The target is an IclR-ED domain-containing protein from Gandjariella thermophila.

Target sequence: MSFLTGNKRGLSNLYLKRKEAALFQEIPPINGYPAVIFDEYADQRSRGACSVAVGMSDTLILAVPVQGTPQTKDPCGIAQQAAGLIIENIKGGV

Starting nanobody, numbered sequentially along its chain: QVQLQESGGGLVQAGGSLRLSCAASGTIFSIIYMGWYRQAPGKERELVAGITSKGRTKYADSVKSRFTISRDNAKNTVYLQMNSLKPEDTAVYYCAALSIAGRPTFYWGQGTQVTVSS

Every structure and every effect on binding described here is computed, not measured.

## Variant 1: F106V

Q: Phe106, in the binder's CDR3, rests against the target's Val66, Ile78 and Ala82. What happens when it becomes valine?

A: Predicted affinity is lower, so the starting design stays the running best. The variant has no reliable placement on the target. In this sequence, valine may not make up for the ring's hydrophobic contacts.

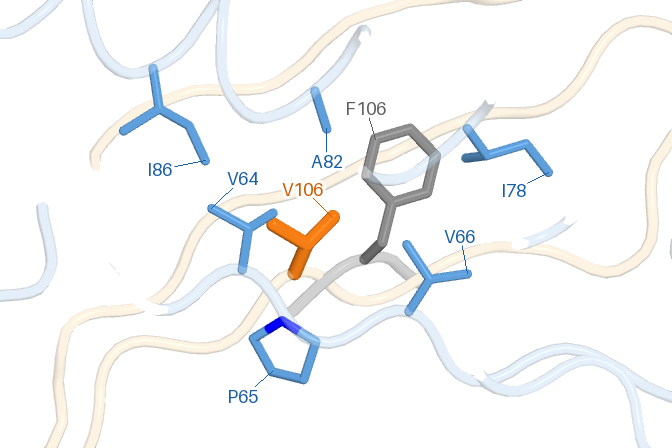
F106V near target Val66, Ile78 and Ala82, with the old side chain gray, the new one orange and target residues blue. Here and below, any dashes link polar atoms that lie close in one sampled model; the text goes by what most predictions agree on, which may be fewer bonds.

## Variant 2: Y33D/R103G

Q: The binder's Tyr33 (CDR1) hydrogen-bonds to target Gln81 and lies against Leu85, while its Arg103 (CDR3) contacts target Pro65. How do aspartate and glycine fare?

A: They bring a large predicted loss, and the binding mode is uncertain. A charge beside Leu85 or a more flexible CDR3 could be responsible.

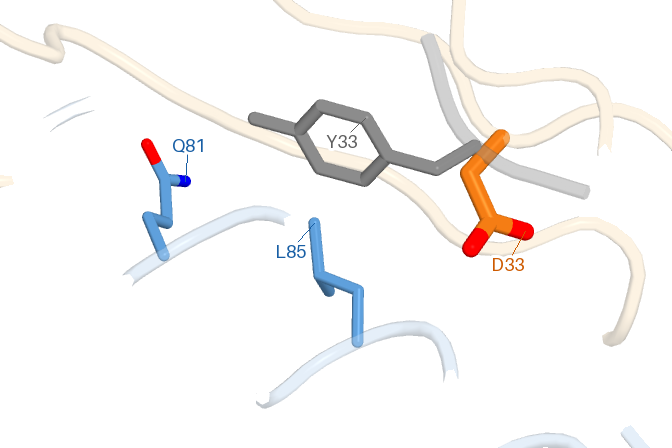
Y33D beside target Gln81 and Leu85, overlaid on the earlier design's pose.

## Variant 3: S53N/K54R

Q: In the binder's CDR2, Ser53 has no consistent partner and Lys54 touches target Val94. What do asparagine and arginine do here?

A: Predicted binding is improved, and this becomes the running best. Asn53 grazes target Asn89, and Arg54 lies against target Gly92. Elsewhere, binder Leu98 loses contact with target Ile86, as does binder Phe106 with target Val66. The larger polar side chains may suit the end of the target helix, though neither can be credited alone.

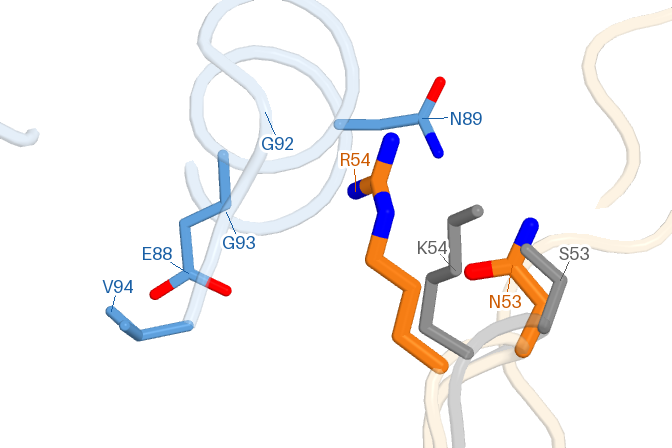
S53N/K54R with target Glu88, Asn89, Gly92, Gly93 and Val94.

## Variant 4: F106V

Q: With S53N/K54R carried forward, binder Phe106 touches target Ile78 and Ala82. How does valine compare in this setting?

A: It scores below the running best, with no dependable pose. The CDR2 changes apparently do not make the ring dispensable.

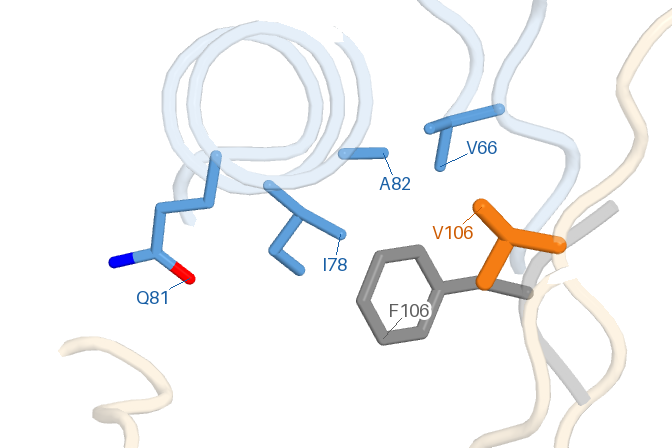
F106V with target Val66, Ile78, Gln81 and Ala82.

## Variant 5: S30G/F106V

Q: Binder Ser30, in CDR1, makes no lasting target contact. What if it becomes glycine while valine replaces Phe106, which meets target Ile78 and Ala82?

A: The pair is predicted to weaken binding, and the complex is poorly defined. F106V alone behaves similarly, so there is no sign that glycine compensates.

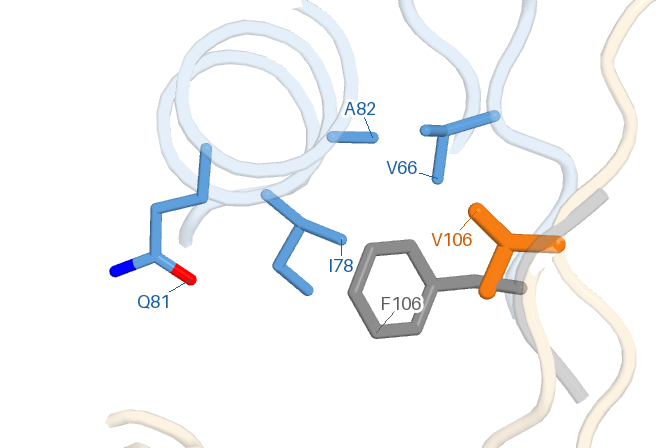
The F106V half of the pair, near target Val66, Ile78, Gln81 and Ala82.

## Variant 6: L98F/F106H

Q: In the binder's CDR3, Leu98 sits against target Ala82 and Leu85, and Phe106 against target Ile78 and Ala82. What follows from phenylalanine and histidine?

A: Predicted affinity is much lower, and no trustworthy pose emerges. Phe98 may crowd the helix, or the more polar His106 may be a poor match for its nonpolar face.

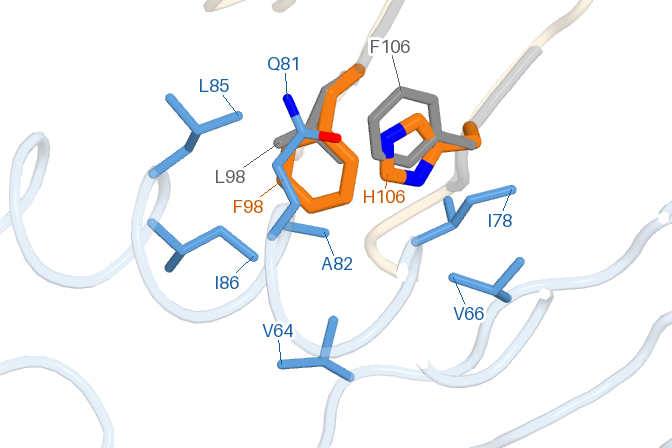
L98F/F106H overlaid on the earlier pose, near target Ile78, Ala82, Leu85 and Ile86.

## Variant 7: R103K/F106I

Q: Binder Arg103 touches target Pro65, and binder Phe106 covers target Ile78 and Ala82. How do lysine and isoleucine compare?

A: Predicted binding is reduced. Lys103 finds no regular partner, and Ile106 keeps only Ala82. Losing either the Pro65 or the Ile78 contact could matter, even though charge and hydrophobicity are conserved.

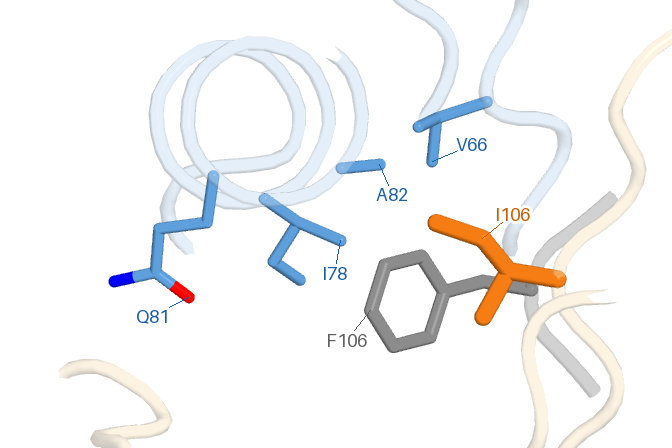
F106I with target Val66, Ile78, Gln81 and Ala82.

## Variant 8: Y33N/R56I

Q: Binder Tyr33 contacts target Gln81 and Leu85, while Arg56 in CDR2 lies along target Glu88 and forms a salt bridge with it. What do asparagine and isoleucine bring?

A: The variant scores far below the running best and cannot be placed reliably. Isoleucine cannot form a salt bridge, and asparagine offers Leu85 little nonpolar surface, so both may contribute.

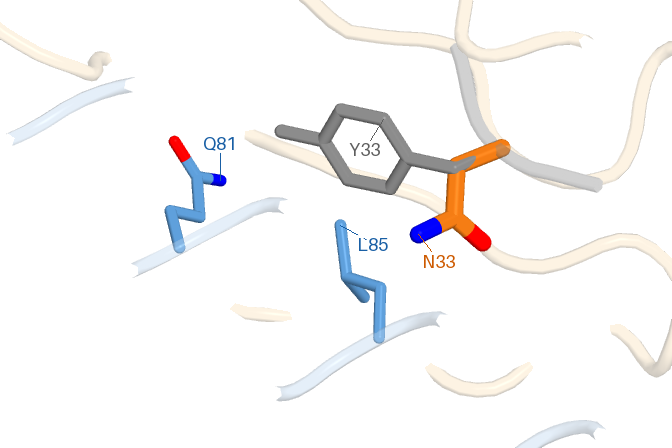
Y33N beside target Gln81 and Leu85, superimposed on the earlier pose.

## Variant 9: R54L/P104A

Q: Binder Arg54 meets target Gly92, and Pro104 in CDR3 rests on target Ile86. What is the effect of leucine and alanine?

A: The result is a large predicted loss, with the pose unresolved. Proline restricts the backbone and may hold CDR3 against Ile86, but its removal cannot be separated from the change at 54.

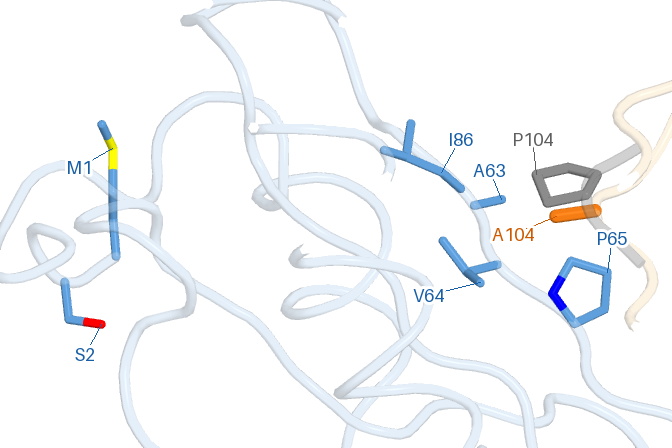
P104A near target Ala63, Val64, Pro65 and Ile86.

## Variant 10: I100N

Q: Ile100, in the binder's CDR3, also leans on target Ile86. What happens with asparagine, which is similar in size but polar?

A: This substitution alone is predicted to weaken binding sharply. No clear pose remains to inspect, but an amide probably pays to shed its water beside Ile86, whose side chain offers no hydrogen bond in return.

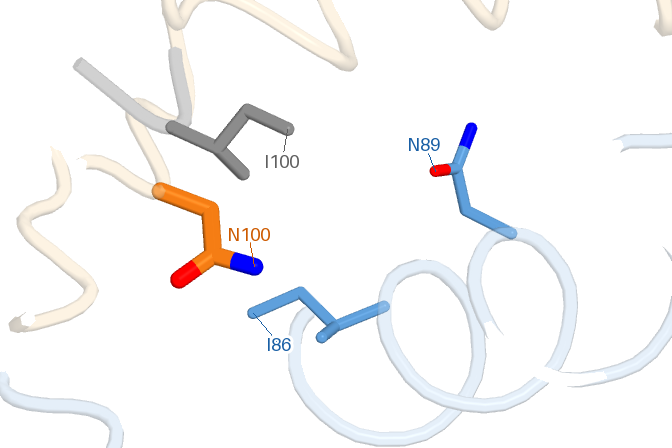
I100N with target Ile86 and Asn89.

## Variant 11: F29S/Y33F

Q: In the binder's CDR1, Phe29 has no stable target contact, while Tyr33 hydrogen-bonds to target Gln81 and touches Leu85. How do serine and phenylalanine fare?

A: Predicted affinity is higher, and both substitutions join the running best. Phe33 keeps the Leu85 contact without the hydrogen bond. The binder's framework gains contacts: Tyr37 with target Ile78, Glu44 with target Asp74, and a hydrogen bond from Gln39 to the backbone of target Gln71. The nanobody may be settling differently, through either substitution or both.

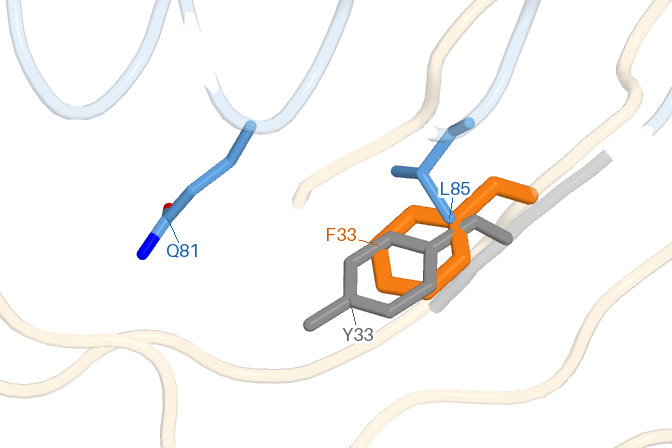
Y33F with target Gln81 and Leu85.

## Variant 12: R54Y/P104M

Q: Binder Arg54 now only brushes target Gly93 and Val94, and binder Pro104 still contacts target Ile86. What do tyrosine and methionine do?

A: Predicted binding is greatly reduced, with no convincing pose. Methionine is hydrophobic but, like alanine, lacks proline's rigidity, which may matter. Again, the simultaneous loss of Arg54 clouds the cause.

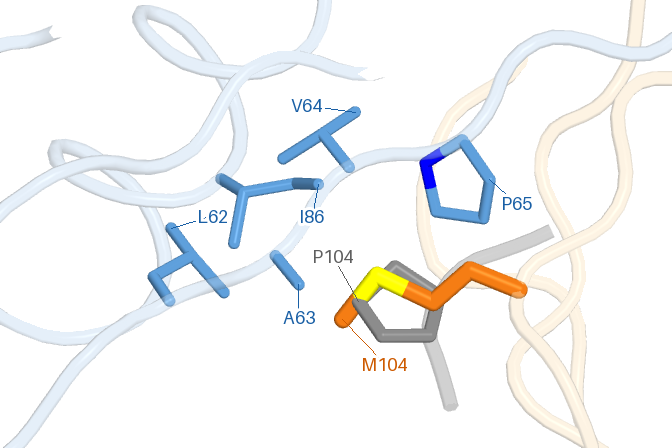
P104M near target Leu62, Ala63, Val64, Pro65 and Ile86.

## Variant 13: R54N

Q: What if binder Arg54, with its light touch on target Gly93 and Val94, changes to asparagine on its own?

A: This scores below the running best. Asn54 skims target Gly92 and Gly93. Arginine's reach or charge may help, but such faint contacts do not explain the difference.

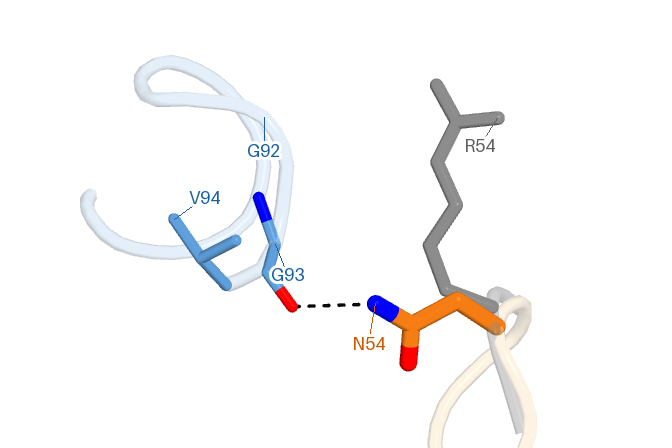
R54N with target Gly92, Gly93 and Val94.

## Variant 14: I32L

Q: Ile32, in the binder's CDR1, nestles against target Ile86 and Asn89. How does its isomer leucine compare?

A: Predicted affinity is far lower. Leu32 keeps both partners, yet framework Arg45 loses its contacts with target Thr72 and Ile78, along with its backbone hydrogen bond to target Lys73. Different branching may tilt the nanobody enough to disturb another part of the interface.

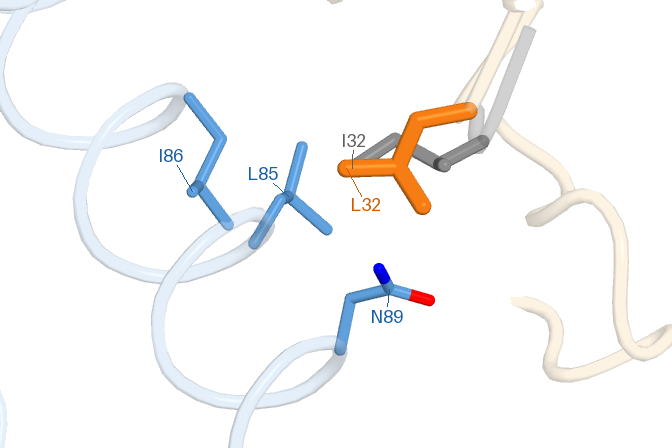
I32L with target Leu85, Ile86 and Asn89.

## Variant 15: F33W

Q: Binder Phe33 lies against target Leu85. What does tryptophan's larger ring system do there?

A: It gives a predicted loss. Trp33 still meets Leu85, and binder Arg56 picks up target Val94, but the framework contacts gained in variant 11 disappear. The added bulk may shift how the nanobody sits.

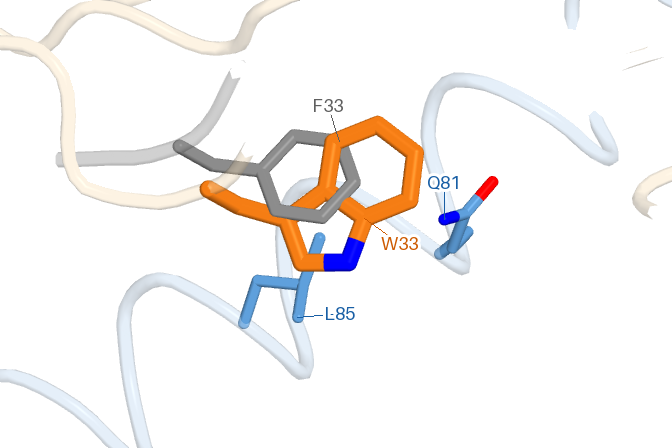
F33W with target Gln81 and Leu85.

## Variant 16: L98A/F106P

Q: Binder Leu98 now spans target Ala82, Leu85 and Ile86, while binder Phe106 meets target Ile78 and Ala82. What comes of alanine and proline?

A: They are predicted to weaken binding greatly, and the placement is unreliable. Alanine may leave a gap over the helix, and proline may distort the CDR3 backbone.

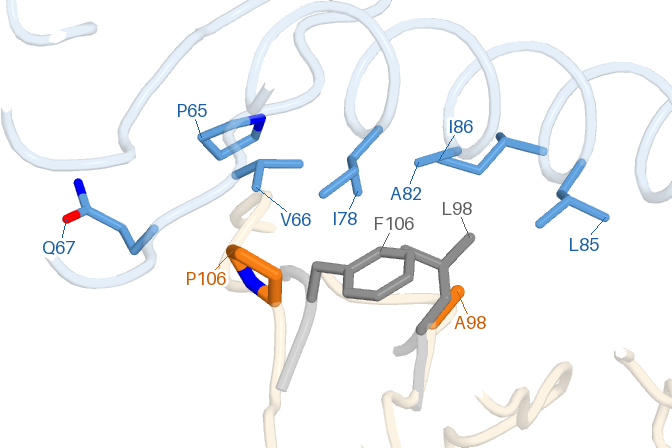
L98A/F106P overlaid on the earlier pose, near target Ile78, Ala82, Leu85 and Ile86.

## Variant 17: I32S/F106L

Q: Binder Ile32 contacts target Ile86 and Asn89, and binder Phe106 contacts target Ile78 and Ala82. How do serine and leucine fare?

A: The pair scores far below the running best, without a well-defined complex. Given the sensitivity of position 32 in variant 14, small, polar serine is a plausible cause, though Leu106 is not tested alone.

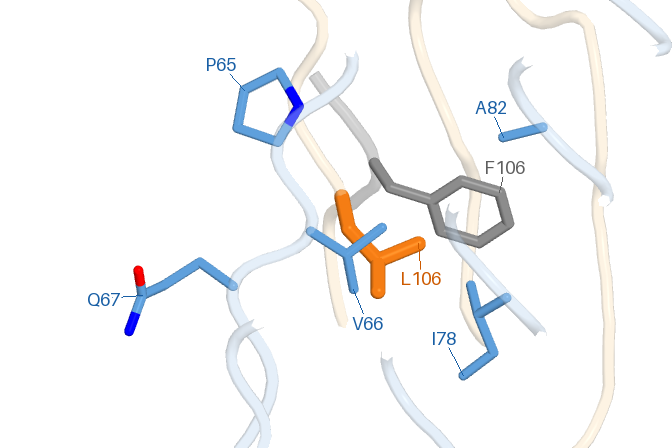
F106L near target Pro65, Val66, Gln67, Ile78 and Ala82.

## Variant 18: R103S

Q: Binder Arg103 lies against Pro65, on a target strand. What happens when it is shortened to serine?

A: Predicted binding is reduced. Ser103 has no consistent target contact, just like Lys103 earlier. Arginine's length and flat guanidinium group may be what lets it rest on the proline ring.

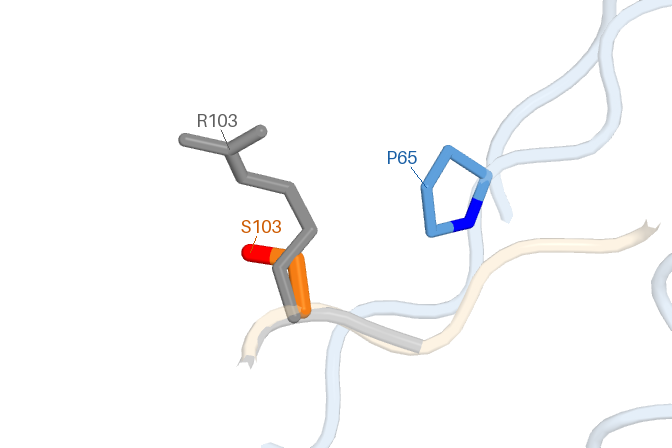
R103S with target Pro65.

## Variant 19: F106V

Q: The running best carries F29S/Y33F/S53N/K54R, and its Phe106 touches target Ile78 and Ala82. What does valine do in this setting?

A: It brings a large predicted gain and is kept. Val106 only grazes target Val66 and Ala82, while framework Tyr37 gains packing against target Gln81. The same substitution gives a predicted loss in variant 4, which differs only in lacking F29S/Y33F, so its effect depends on that pair. Perhaps the altered CDR1 lets a smaller residue at 106 bring the framework closer to the helix, although the contacts hardly explain so large a change.

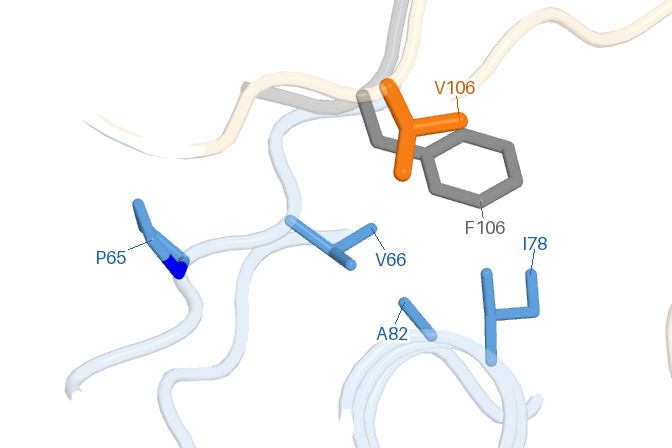
F106V with target Pro65, Val66, Ile78 and Ala82.

## The overall best

Variant 19, carrying F29S/Y33F/S53N/K54R/F106V, is the overall best. Its predicted affinity is much higher than the starting design's, and its interface is modelled with confidence.

Final sequence: QVQLQESGGGLVQAGGSLRLSCAASGTISSIIFMGWYRQAPGKERELVAGITNRGRTKYADSVKSRFTISRDNAKNTVYLQMNSLKPEDTAVYYCAALSIAGRPTVYWGQGTQVTVSS

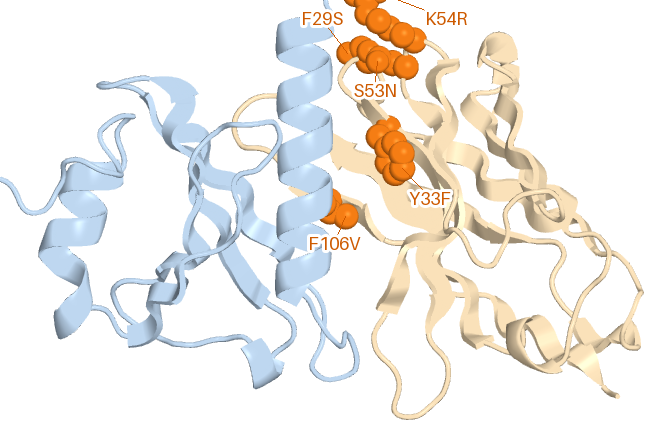
The final complex, with the target pale blue, the binder pale orange and side chains that differ from the start as orange spheres.

## What this target wants

The predictions favor closely fitting hydrophobic side chains over the target helix bearing Ile78, Ala82, Leu85 and Ile86. The binder supplies Ile32, Phe33, Leu98, Ile100, Pro104 and Trp108. The evidence is most direct for isoleucine at 32 and 100 and for phenylalanine over tryptophan at 33. Leu98 and Pro104 change only alongside other residues, and Trp108 is untested.

Around this core, they favor binder arginines at 103, against target Pro65, and at 54, near the helix end. In the final model, binder Arg56 and Lys58 form salt bridges with target Glu88. The framework also takes part, with Tyr37 hydrogen-bonding to target Gln81, and Gln39 and Arg45 to the backbone of target Gln71 and Lys73.

The predictions argue against polar replacements in the hydrophobic core, and against changes of shape that keep local contacts but cost framework ones. At binder position 106, they favor phenylalanine before F29S/Y33F and valine afterward, so a substitution can be worth revisiting once the sequence around it has changed.